# Binding a Greasy, Charged Helical Surface: A Nanobody Against an SMI1/KNR4 Family Protein

The target is a bacterial SMI1/KNR4 family protein, and the binder is a nanobody. The site poses a mixed chemical problem. Target helices present a greasy patch built from L18, F22, L117, F118 and A121, with the small residues A124 and A125 beside it. Around that patch sit basic residues, K17, R24 and R114, and one acidic residue, E110. A binder has to bury oily side chains in the middle while satisfying charge and polarity at the rim.

Target sequence: MAEETTEQWPFPRSYLKLCQGFARSLTSQLDPEPGDWLWGPANGVEIVTMPPQGRSPEQVLLPRLERLLCLLQEEAPVFVLDYNQGDYACLAFDEAGRSLANVVAPYPAEAVLRAILFIRAERAANVTRSSTHDRNGGQDAMMQ

Starting binder sequence: EVQLVESGGGLVQAGGSLRLSCVASGIILENQPMAWYRQPPGNERDWVATILGALIDYADSVKGRFTVSRDNAKNTLYLQMNSLEPEDTATYYCWDDDKAIWGQGTLVTVSS

Predicted structure:
């Protein structure tokens, strides 16, 4: 019954689900700040209007775009957030100009968060490949 | 057209194991955030696990018992469920974040 009310939210369900699915990664770096949203099954959507007051374990933090851009700056030296006819593209590059992420989404915070997560996922994959190949010392010159 | 089809559900005794599959068509799973959710009878859908590449997060209630994996050649997402408890009884759903779509679900019943 409560699911049908999500059509009136200030963000799409896909952004909520993304934030929920990576809450550990987001929570470890972010406390709620004014302008962020919180979502919970009991309270629905809330906007943070006061300094951090904690949140219940079942609440999901949905960071505002500005916070996500700050996080993206930590992941990539160059990025572009482009808008075209209802879609946002988040393009991120390394110092050599190679693509680190290229994400399109209809909601700008989603495009940026997915780009951040994609970059982090690629780093985790590189660590995993190094670990499974040789934990004692093969330096892998192919690590990007 | 994008579709997600879950399978592998069934009846299992507590302490048992099941492996769920989510076969995707119309999208390539490798580069997309994907998730498993579950809906216990009479309750809301609860997040279970999310995967994007090698980045995987689990709900605390399933951590250490459930494992998500992906077979890119088969375009299939898996959920290996071990040490099942009666509270794990639910319809399990696959979710694709990019297209914002659900599969039809597969029922898991864990008997005591």
């Amino acid at each position: 019954m409560a699911e049908e009310t999500t059509e009136q939210w200030p963000f799409p369900r896909s952004y909520l689900k993304l934030c929920q699915g990576f809450a550990r990664s987001l929570t470890s770096q972010l406390d709620p700040e004014p302008g962020d949203w919180l979502w919970g099954p009991a309270n629905g959507v809330e906007i943070v209007t006061m300094p951090p007051q904690g949140r219940s374990p079942e609440q999901v933090l949905l960071p505002r775009l500005e916070r996500l851009l700050c996080l993206l700056q930590e992941e990539a030296p160059v990025f572009v957030l482009d808008y075209n006819q209802g879609d946002y593209a988040c393009l991120a590059f390394d110092e050599a100009g190679r693509s680190l992420a290229n994400v399109v989404a209809p909601y700008p915070a989603e495009a940026v968060l997915r780009a951040i997560l994609f970059i982090r996922a690629e780093r985790a994959a590189n660590v995993t490949r190094s670990s499974t190949h040789d934990r004692n010392g093969g330096q892998d010159a192919m690590m990007q | 057209e994008v579709q997600l089809v879950e399978s592998g559900g069934g009846l299992v005794q507590a302490g048992g194991s099941l492996r769920l599959s989510c076969v995707a068509s119309g999208i390539i799973l490798e580069n997309q955030p994907m998730a498993w959710y579950r809906q216990p009878p009479g309750n809301e859908r609860d997040w279970v696990a999310t995967i994007l590449g090698a980045l995987i997060d689990y709900a605390d209630s399933v951590k250490g018992r459930f494992t998500v994996s992906r077979d890119n050649a088969k375009n299939t997402l898996y959920l290996q469920m071990n040490s099942l408890e009666p509270e794990d009884t639910a319809t399990y759903y696959c979710w694709d974040d990019d297209k914002a779509i659900w599969g039809q679900g597969t029922l898991v019943t864990v008997s005591s």

Residues are numbered straight along each chain, not by an antibody scheme. Structures and outcomes alike are computed predictions; nothing here has been measured in a laboratory.

In the starting model, the binder's second loop (CDR2) covers the greasy patch through L52 and L55, while its third loop (CDR3) lies near K17, L18, E110 and R114. Each round tests one change, or a pair, against the working design, which is the best version so far.

## 1. D57G

If the binder is given D57G, it will likely bind the target worse. The working design stays as it is. D57, in CDR2, rests against the target's F22 and R24. Glycine has no side chain to offer, and the model finds no reliable placement for the variant. A likely reason is the loss of an acidic group beside basic R24.

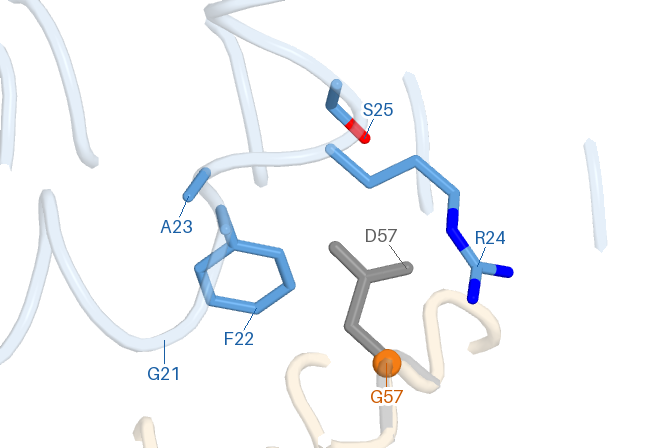
D57G laid onto the earlier design's pose, with the old side chain in gray, the new residue in orange and target residues G21, F22, A23, R24 and S25 in blue. Each close-up shows one of several predicted models, with close polar atoms joined by dashes; the discussion ignores those that don't recur across predictions.

## 2. N31Y + D97H

As far as binding the target goes, N31Y + D97H is predicted to be strongly detrimental, so neither change is kept. N31, in CDR1, touches the target's F118. D97, in CDR3, touches L18 and sits close to E110, which carries the same negative charge. Removing that charge might seem helpful, yet the pair leaves no dependable pose. The contacts don't explain the loss, and the two changes can't be judged separately.

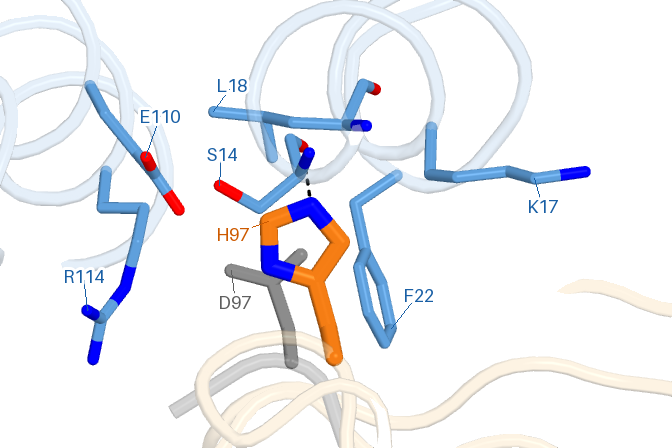
The D97H change, shown with target residues S14, K17, L18, F22, E110 and R114.

## 3. A54M

Flagging A54M: probably looser than the working design, which carries on unchanged. A54, in CDR2, lies against two equally small target residues, A124 and A125. Methionine is greasy too, but much longer, and the modelled interface loses its definition. Crowding is the plausible cause: where small meets small, there may be little room for a long side chain.

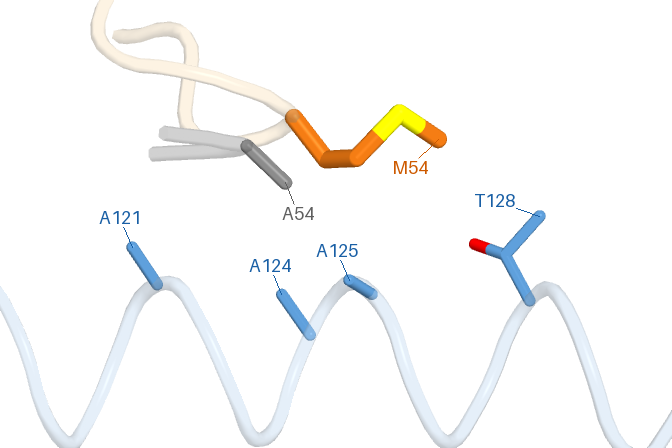
The A54M change, shown with target residues A121, A124, A125 and T128.

## 4. E30R + D97N

If the binder is given E30R + D97N, it will likely bind the target much better. Both changes enter the working design. Position 30, in CDR1, has no steady target contact before or after. The visible difference is in CDR3. D97 sat near like-charged E110; N97 instead hydrogen-bonds to E110 and to the backbone of S14, and packs against S14. Swapping a repelling charge for a neutral, polar group probably suits this spot, though the pair was tested together and E30R may contribute.

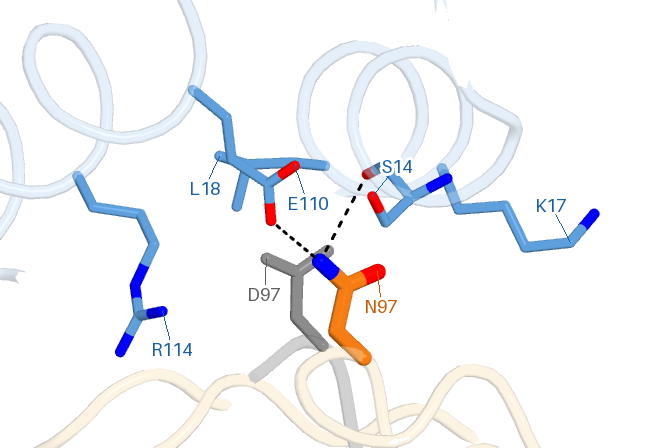
The D97N change, shown with target residues S14, K17, L18, E110 and R114.

## 5. G53I

As far as binding the target goes, G53I is predicted to be strongly detrimental, and the working design is retained. G53, in CDR2, makes no steady contact with the target, so no lost interaction accounts for the result. The variant has no trustworthy pose. Glycine allows backbone shapes that bulkier residues resist, so isoleucine may disturb the loop that holds the neighboring contact residues.

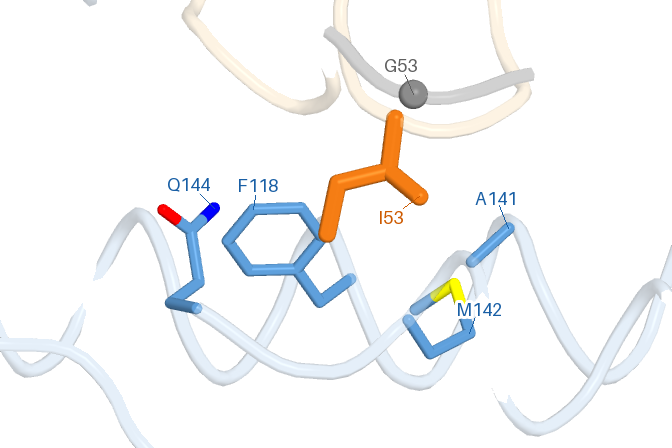
G53I laid onto the earlier design's pose, with target residues F118, A141, M142 and Q144.

## 6. T50I + A59Q

Flagging T50I + A59Q: probably far looser than the working design, so both are dropped. T50, in CDR2, packs against the target's G21 and F22; A59, further along the same loop, only grazes R24. With both replaced, the predicted complex is no longer well defined. Isoleucine is larger than threonine and lacks its hydroxyl, either of which could matter beside G21, but this pair doesn't show which change does the damage.

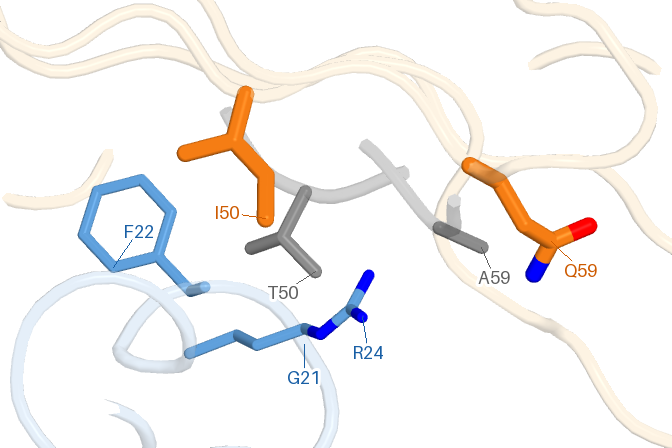
The T50I and A59Q changes, shown with target residues G21, F22 and R24.

## 7. N31Y + D57Y

If the binder is given N31Y + D57Y, it will likely bind the target much worse. The working design doesn't change. N31 still touches F118, and D57 now hydrogen-bonds to S25, both to its side chain and to its backbone. Tyrosine at 57 removes the acidic group, which may again be costly near R24. No reliable pose emerges, and the share owed to N31Y remains unknown.

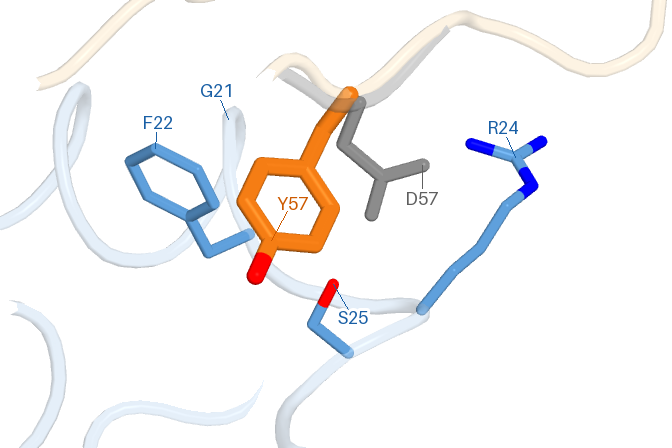
D57Y laid onto the earlier design's pose, with target residues G21, F22, R24 and S25.

## 8. P33V

As far as binding the target goes, P33V is predicted to be beneficial, and it joins the working design. P33, in CDR1, packs against the target's L18 and R114. V33 keeps L18 and gives up R114. Valine is a greasy side chain well matched to leucine, but proline was touching L18 already, so the contacts alone don't explain the gain.

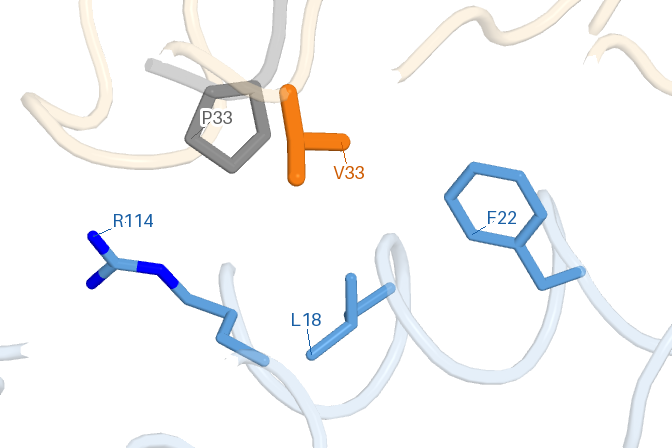
The P33V change, shown with target residues L18, F22 and R114.

## 9. I51P + N97L

Flagging I51P + N97L: probably far looser than the working design, which goes forward without them. I51, in CDR2, makes only marginal contact with F22. N97 packs against S14 and L18 and hydrogen-bonds to the backbone of S14. Leucine could still meet L18, but its side chain can't form hydrogen bonds. Proline, meanwhile, restricts the backbone. Either could contribute to the loss of a dependable pose, and the pair doesn't separate them.

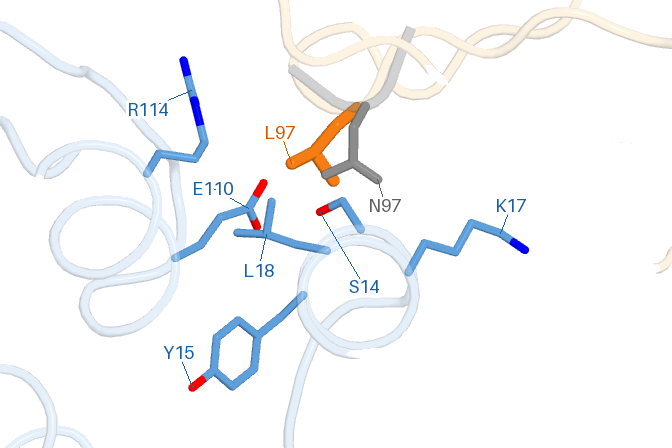
N97L laid onto the earlier design's pose, with target residues S14, Y15, K17, L18, E110 and R114.

## 10. T50N + D57N

If the binder is given T50N + D57N, it will likely bind the target much worse, so the working design keeps T50 and D57. T50 packs against G21 and F22, while D57 touches F22 and hydrogen-bonds to S25. Asparagine resembles aspartate in size and can still hydrogen-bond, but it carries no charge. That missing charge near R24 is a reasonable suspect, though T50N may share the blame. The model offers no firm pose to settle it.

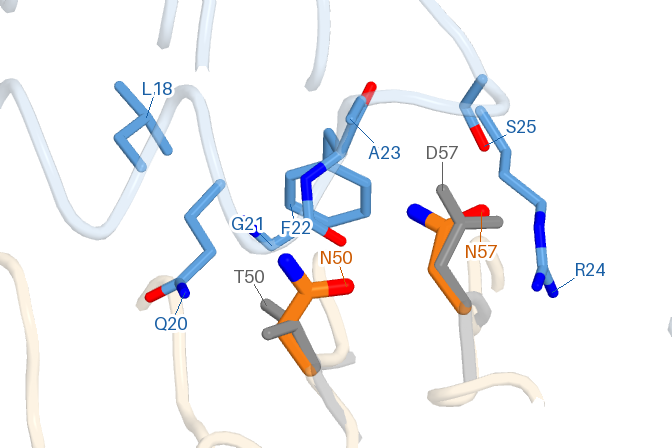
T50N and D57N laid onto the earlier design's pose, with target residues L18, Q20, G21, F22, A23, R24 and S25.

## 11. D98N

As far as binding the target goes, D98N is predicted to be beneficial, and the working design takes it up. This is a surprise on paper: D98, in CDR3, forms a salt bridge with the target's R114, and N98 keeps only the packing. Nearby, the binder's W95 gains contact with S14. That gain may help, but the contacts don't fully explain why losing a salt bridge should pay.

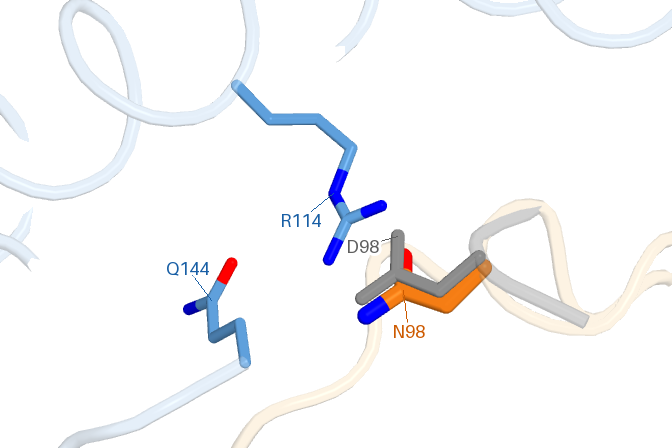
The D98N change, shown with target residues R114 and Q144.

## 12. D57H

Flagging D57H: probably far looser than the working design, which stays put. D57 now packs against F22 and S25 and hydrogen-bonds to S25 and to the backbones of R24 and S25. Histidine can hydrogen-bond, but it is bulkier and lacks the negative charge. Tested alone, it yields no reliable pose, which fits the idea that an acidic group is wanted beside R24.

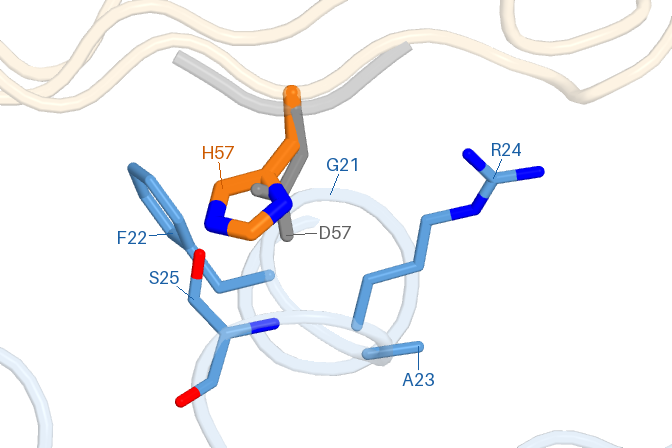
D57H laid onto the earlier design's pose, with target residues G21, F22, A23, R24 and S25.

## 13. L52F + A54F

If the binder is given L52F + A54F, it will likely bind the target much worse, and neither is adopted. L52 packs into the greasy patch at F22, L117 and A121; A54 sits against A124 and A125. Phenylalanine is suitably oily at both positions, so greasiness isn't the obvious problem. Added bulk is more plausible, particularly at 54, but the pair gives no trustworthy pose and no way to divide the cost.

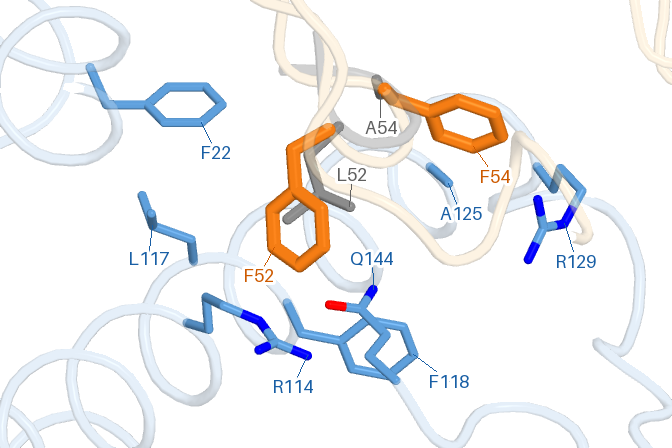
L52F and A54F laid onto the earlier design's pose, with target residues F22, R114, L117, F118, A125, R129 and Q144.

## 14. D57R

As far as binding the target goes, D57R is predicted to be strongly detrimental, so D57 remains in the working design. This change reverses the charge, setting an arginine where an aspartate had faced the target's R24 and S25. Repulsion between two positive groups is the likely reason, and the predicted interface is no longer dependable.

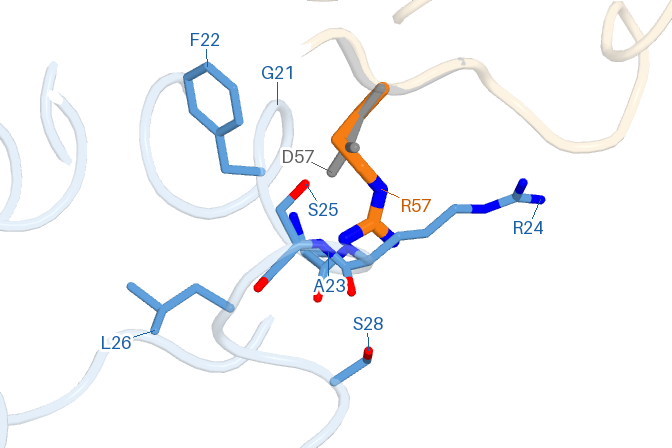
D57R laid onto the earlier design's pose, with target residues G21, F22, A23, R24, S25, L26 and S28.

## 15. R30Y + L52E

Flagging R30Y + L52E: probably far looser than the working design, which is left alone. R30 now packs against the target's M142, and L52 against F22, L117 and A121. Glutamate would bring a charge into that oily patch, which is poor chemistry for burial. It may account for much of the loss, but R30Y came along with it, and the model gives no firm pose for either.

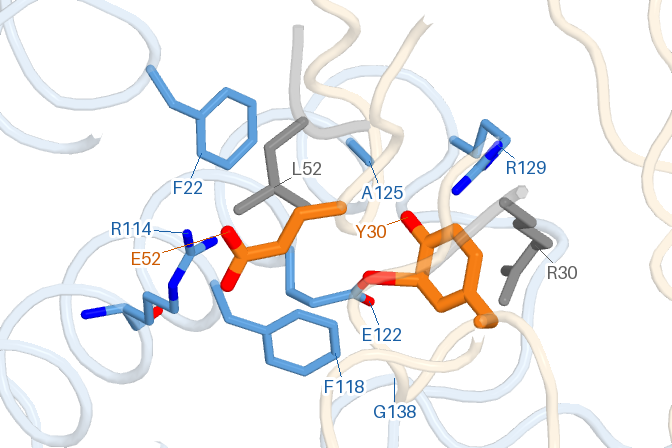
The R30Y and L52E changes, shown with target residues F22, R114, F118, E122, A125, R129 and G138.

## 16. W95Y

If the binder is given W95Y, it will likely bind the target worse. W95 stays. This CDR3 tryptophan packs against S14 and K17; tyrosine, also aromatic but smaller, keeps K17 and loses S14. The binder's N97 loses its packing on S14 as well. The smaller ring probably covers less of this edge.

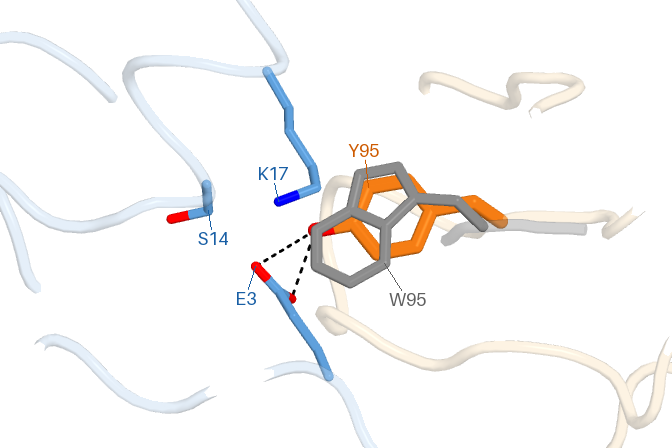
The W95Y change, shown with target residues E3, S14 and K17.

## 17. T50Y

As far as binding the target goes, T50Y is predicted to be strongly detrimental, and the working design holds. Here position 50 is tested alone. T50 packs against G21 and F22; tyrosine keeps a hydroxyl but adds a large ring, and no reliable pose results. Size is therefore the likely fault.

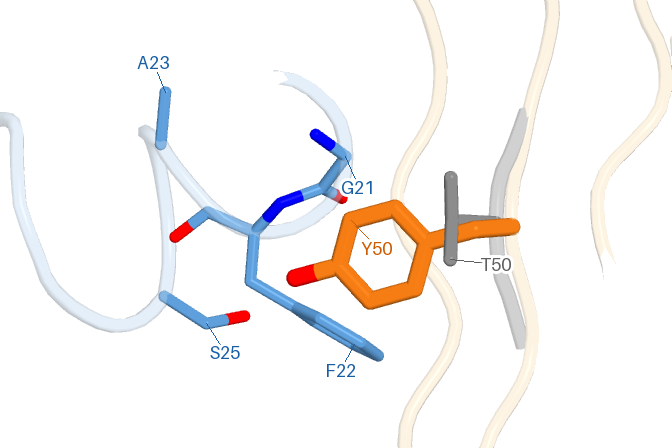
T50Y laid onto the earlier design's pose, with target residues G21, F22, A23 and S25.

## 18. Y58Q

Flagging Y58Q: probably indistinguishable from the working design, which keeps Y58. In CDR2, the backbone of Y58 hydrogen-bonds to the target's R24, and Q58 has no steady contact. Neighboring D57 gains packing on R24 but loses a hydrogen bond to S25. These small shifts may roughly cancel.

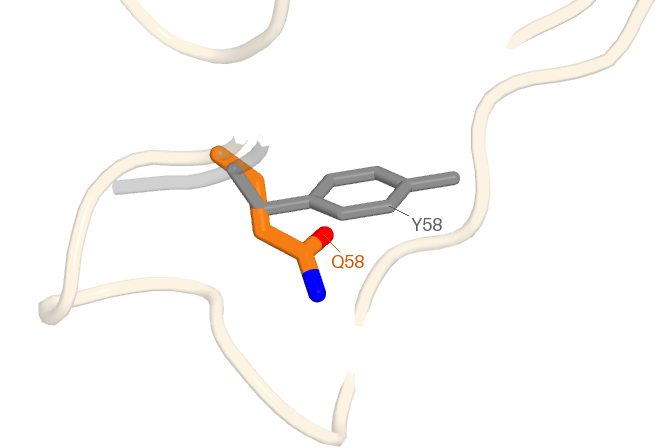
The Y58Q change, where no target residue is close enough to be drawn.

## The final design

The best design overall carries E30R, P33V, D97N and D98N. It is predicted to bind far better than the starting binder, with a confidently modelled interface.

Final binder sequence: EVQLVESGGGLVQAGGSLRLSCVASGIILRNQVMAWYRQPPGNERDWVATILGALIDYADSVKGRFTVSRDNAKNTLYLQMNSLEPEDTATYYCWDNNKAIWGQGTLVTVSS

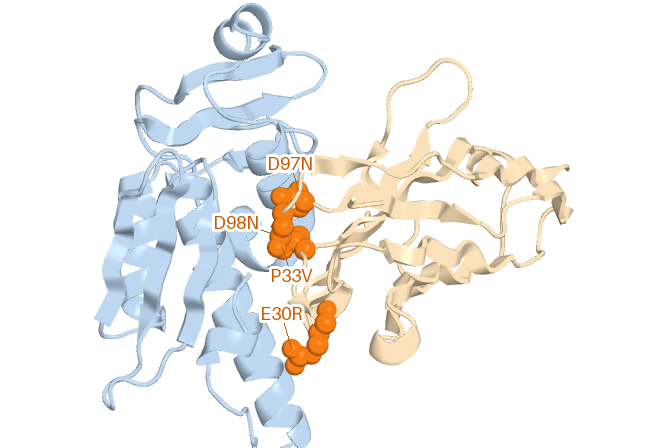
The whole final complex, with the target in pale blue, the binder in pale orange and the side chains that differ from the start as orange spheres.

## What this target wants from a binder

The predictions favor a greasy center. L52 and L55 cover F22, L117 and A121, and L52 is best left as leucine: the pairs that put phenylalanine or glutamate there both fail, though each included a second change. Beside them, A54 should stay small against A124 and A125, since methionine alone already costs binding. T50 should also stay compact against G21 and F22; tyrosine alone is badly tolerated, and the pairs containing isoleucine or asparagine fare no better.

Position 57 gives the clearest lesson. Aspartate suits the neighborhood of R24 and S25, and glycine, histidine and arginine each lose when tested alone. Keep the negative charge here, and above all avoid a positive one.

In CDR3, the predictions favor a broad tryptophan at 95 over S14 and K17, and neutral, polar asparagines at 97 and 98. N97 can serve both S14 and E110, while histidine and leucine there appear only in losing pairs. N98 is favored even though it gives up a salt bridge with R114, a reminder that a visible charge pair doesn't guarantee a better prediction.

In CDR1, valine at 33 is favored against L18. Arginine at 30 arrived with D97N, so its own value is unproven, and tyrosine at 31 appears only in losing pairs. G53 is best kept even though it touches nothing, whereas position 58 seems tolerant, at least of glutamine.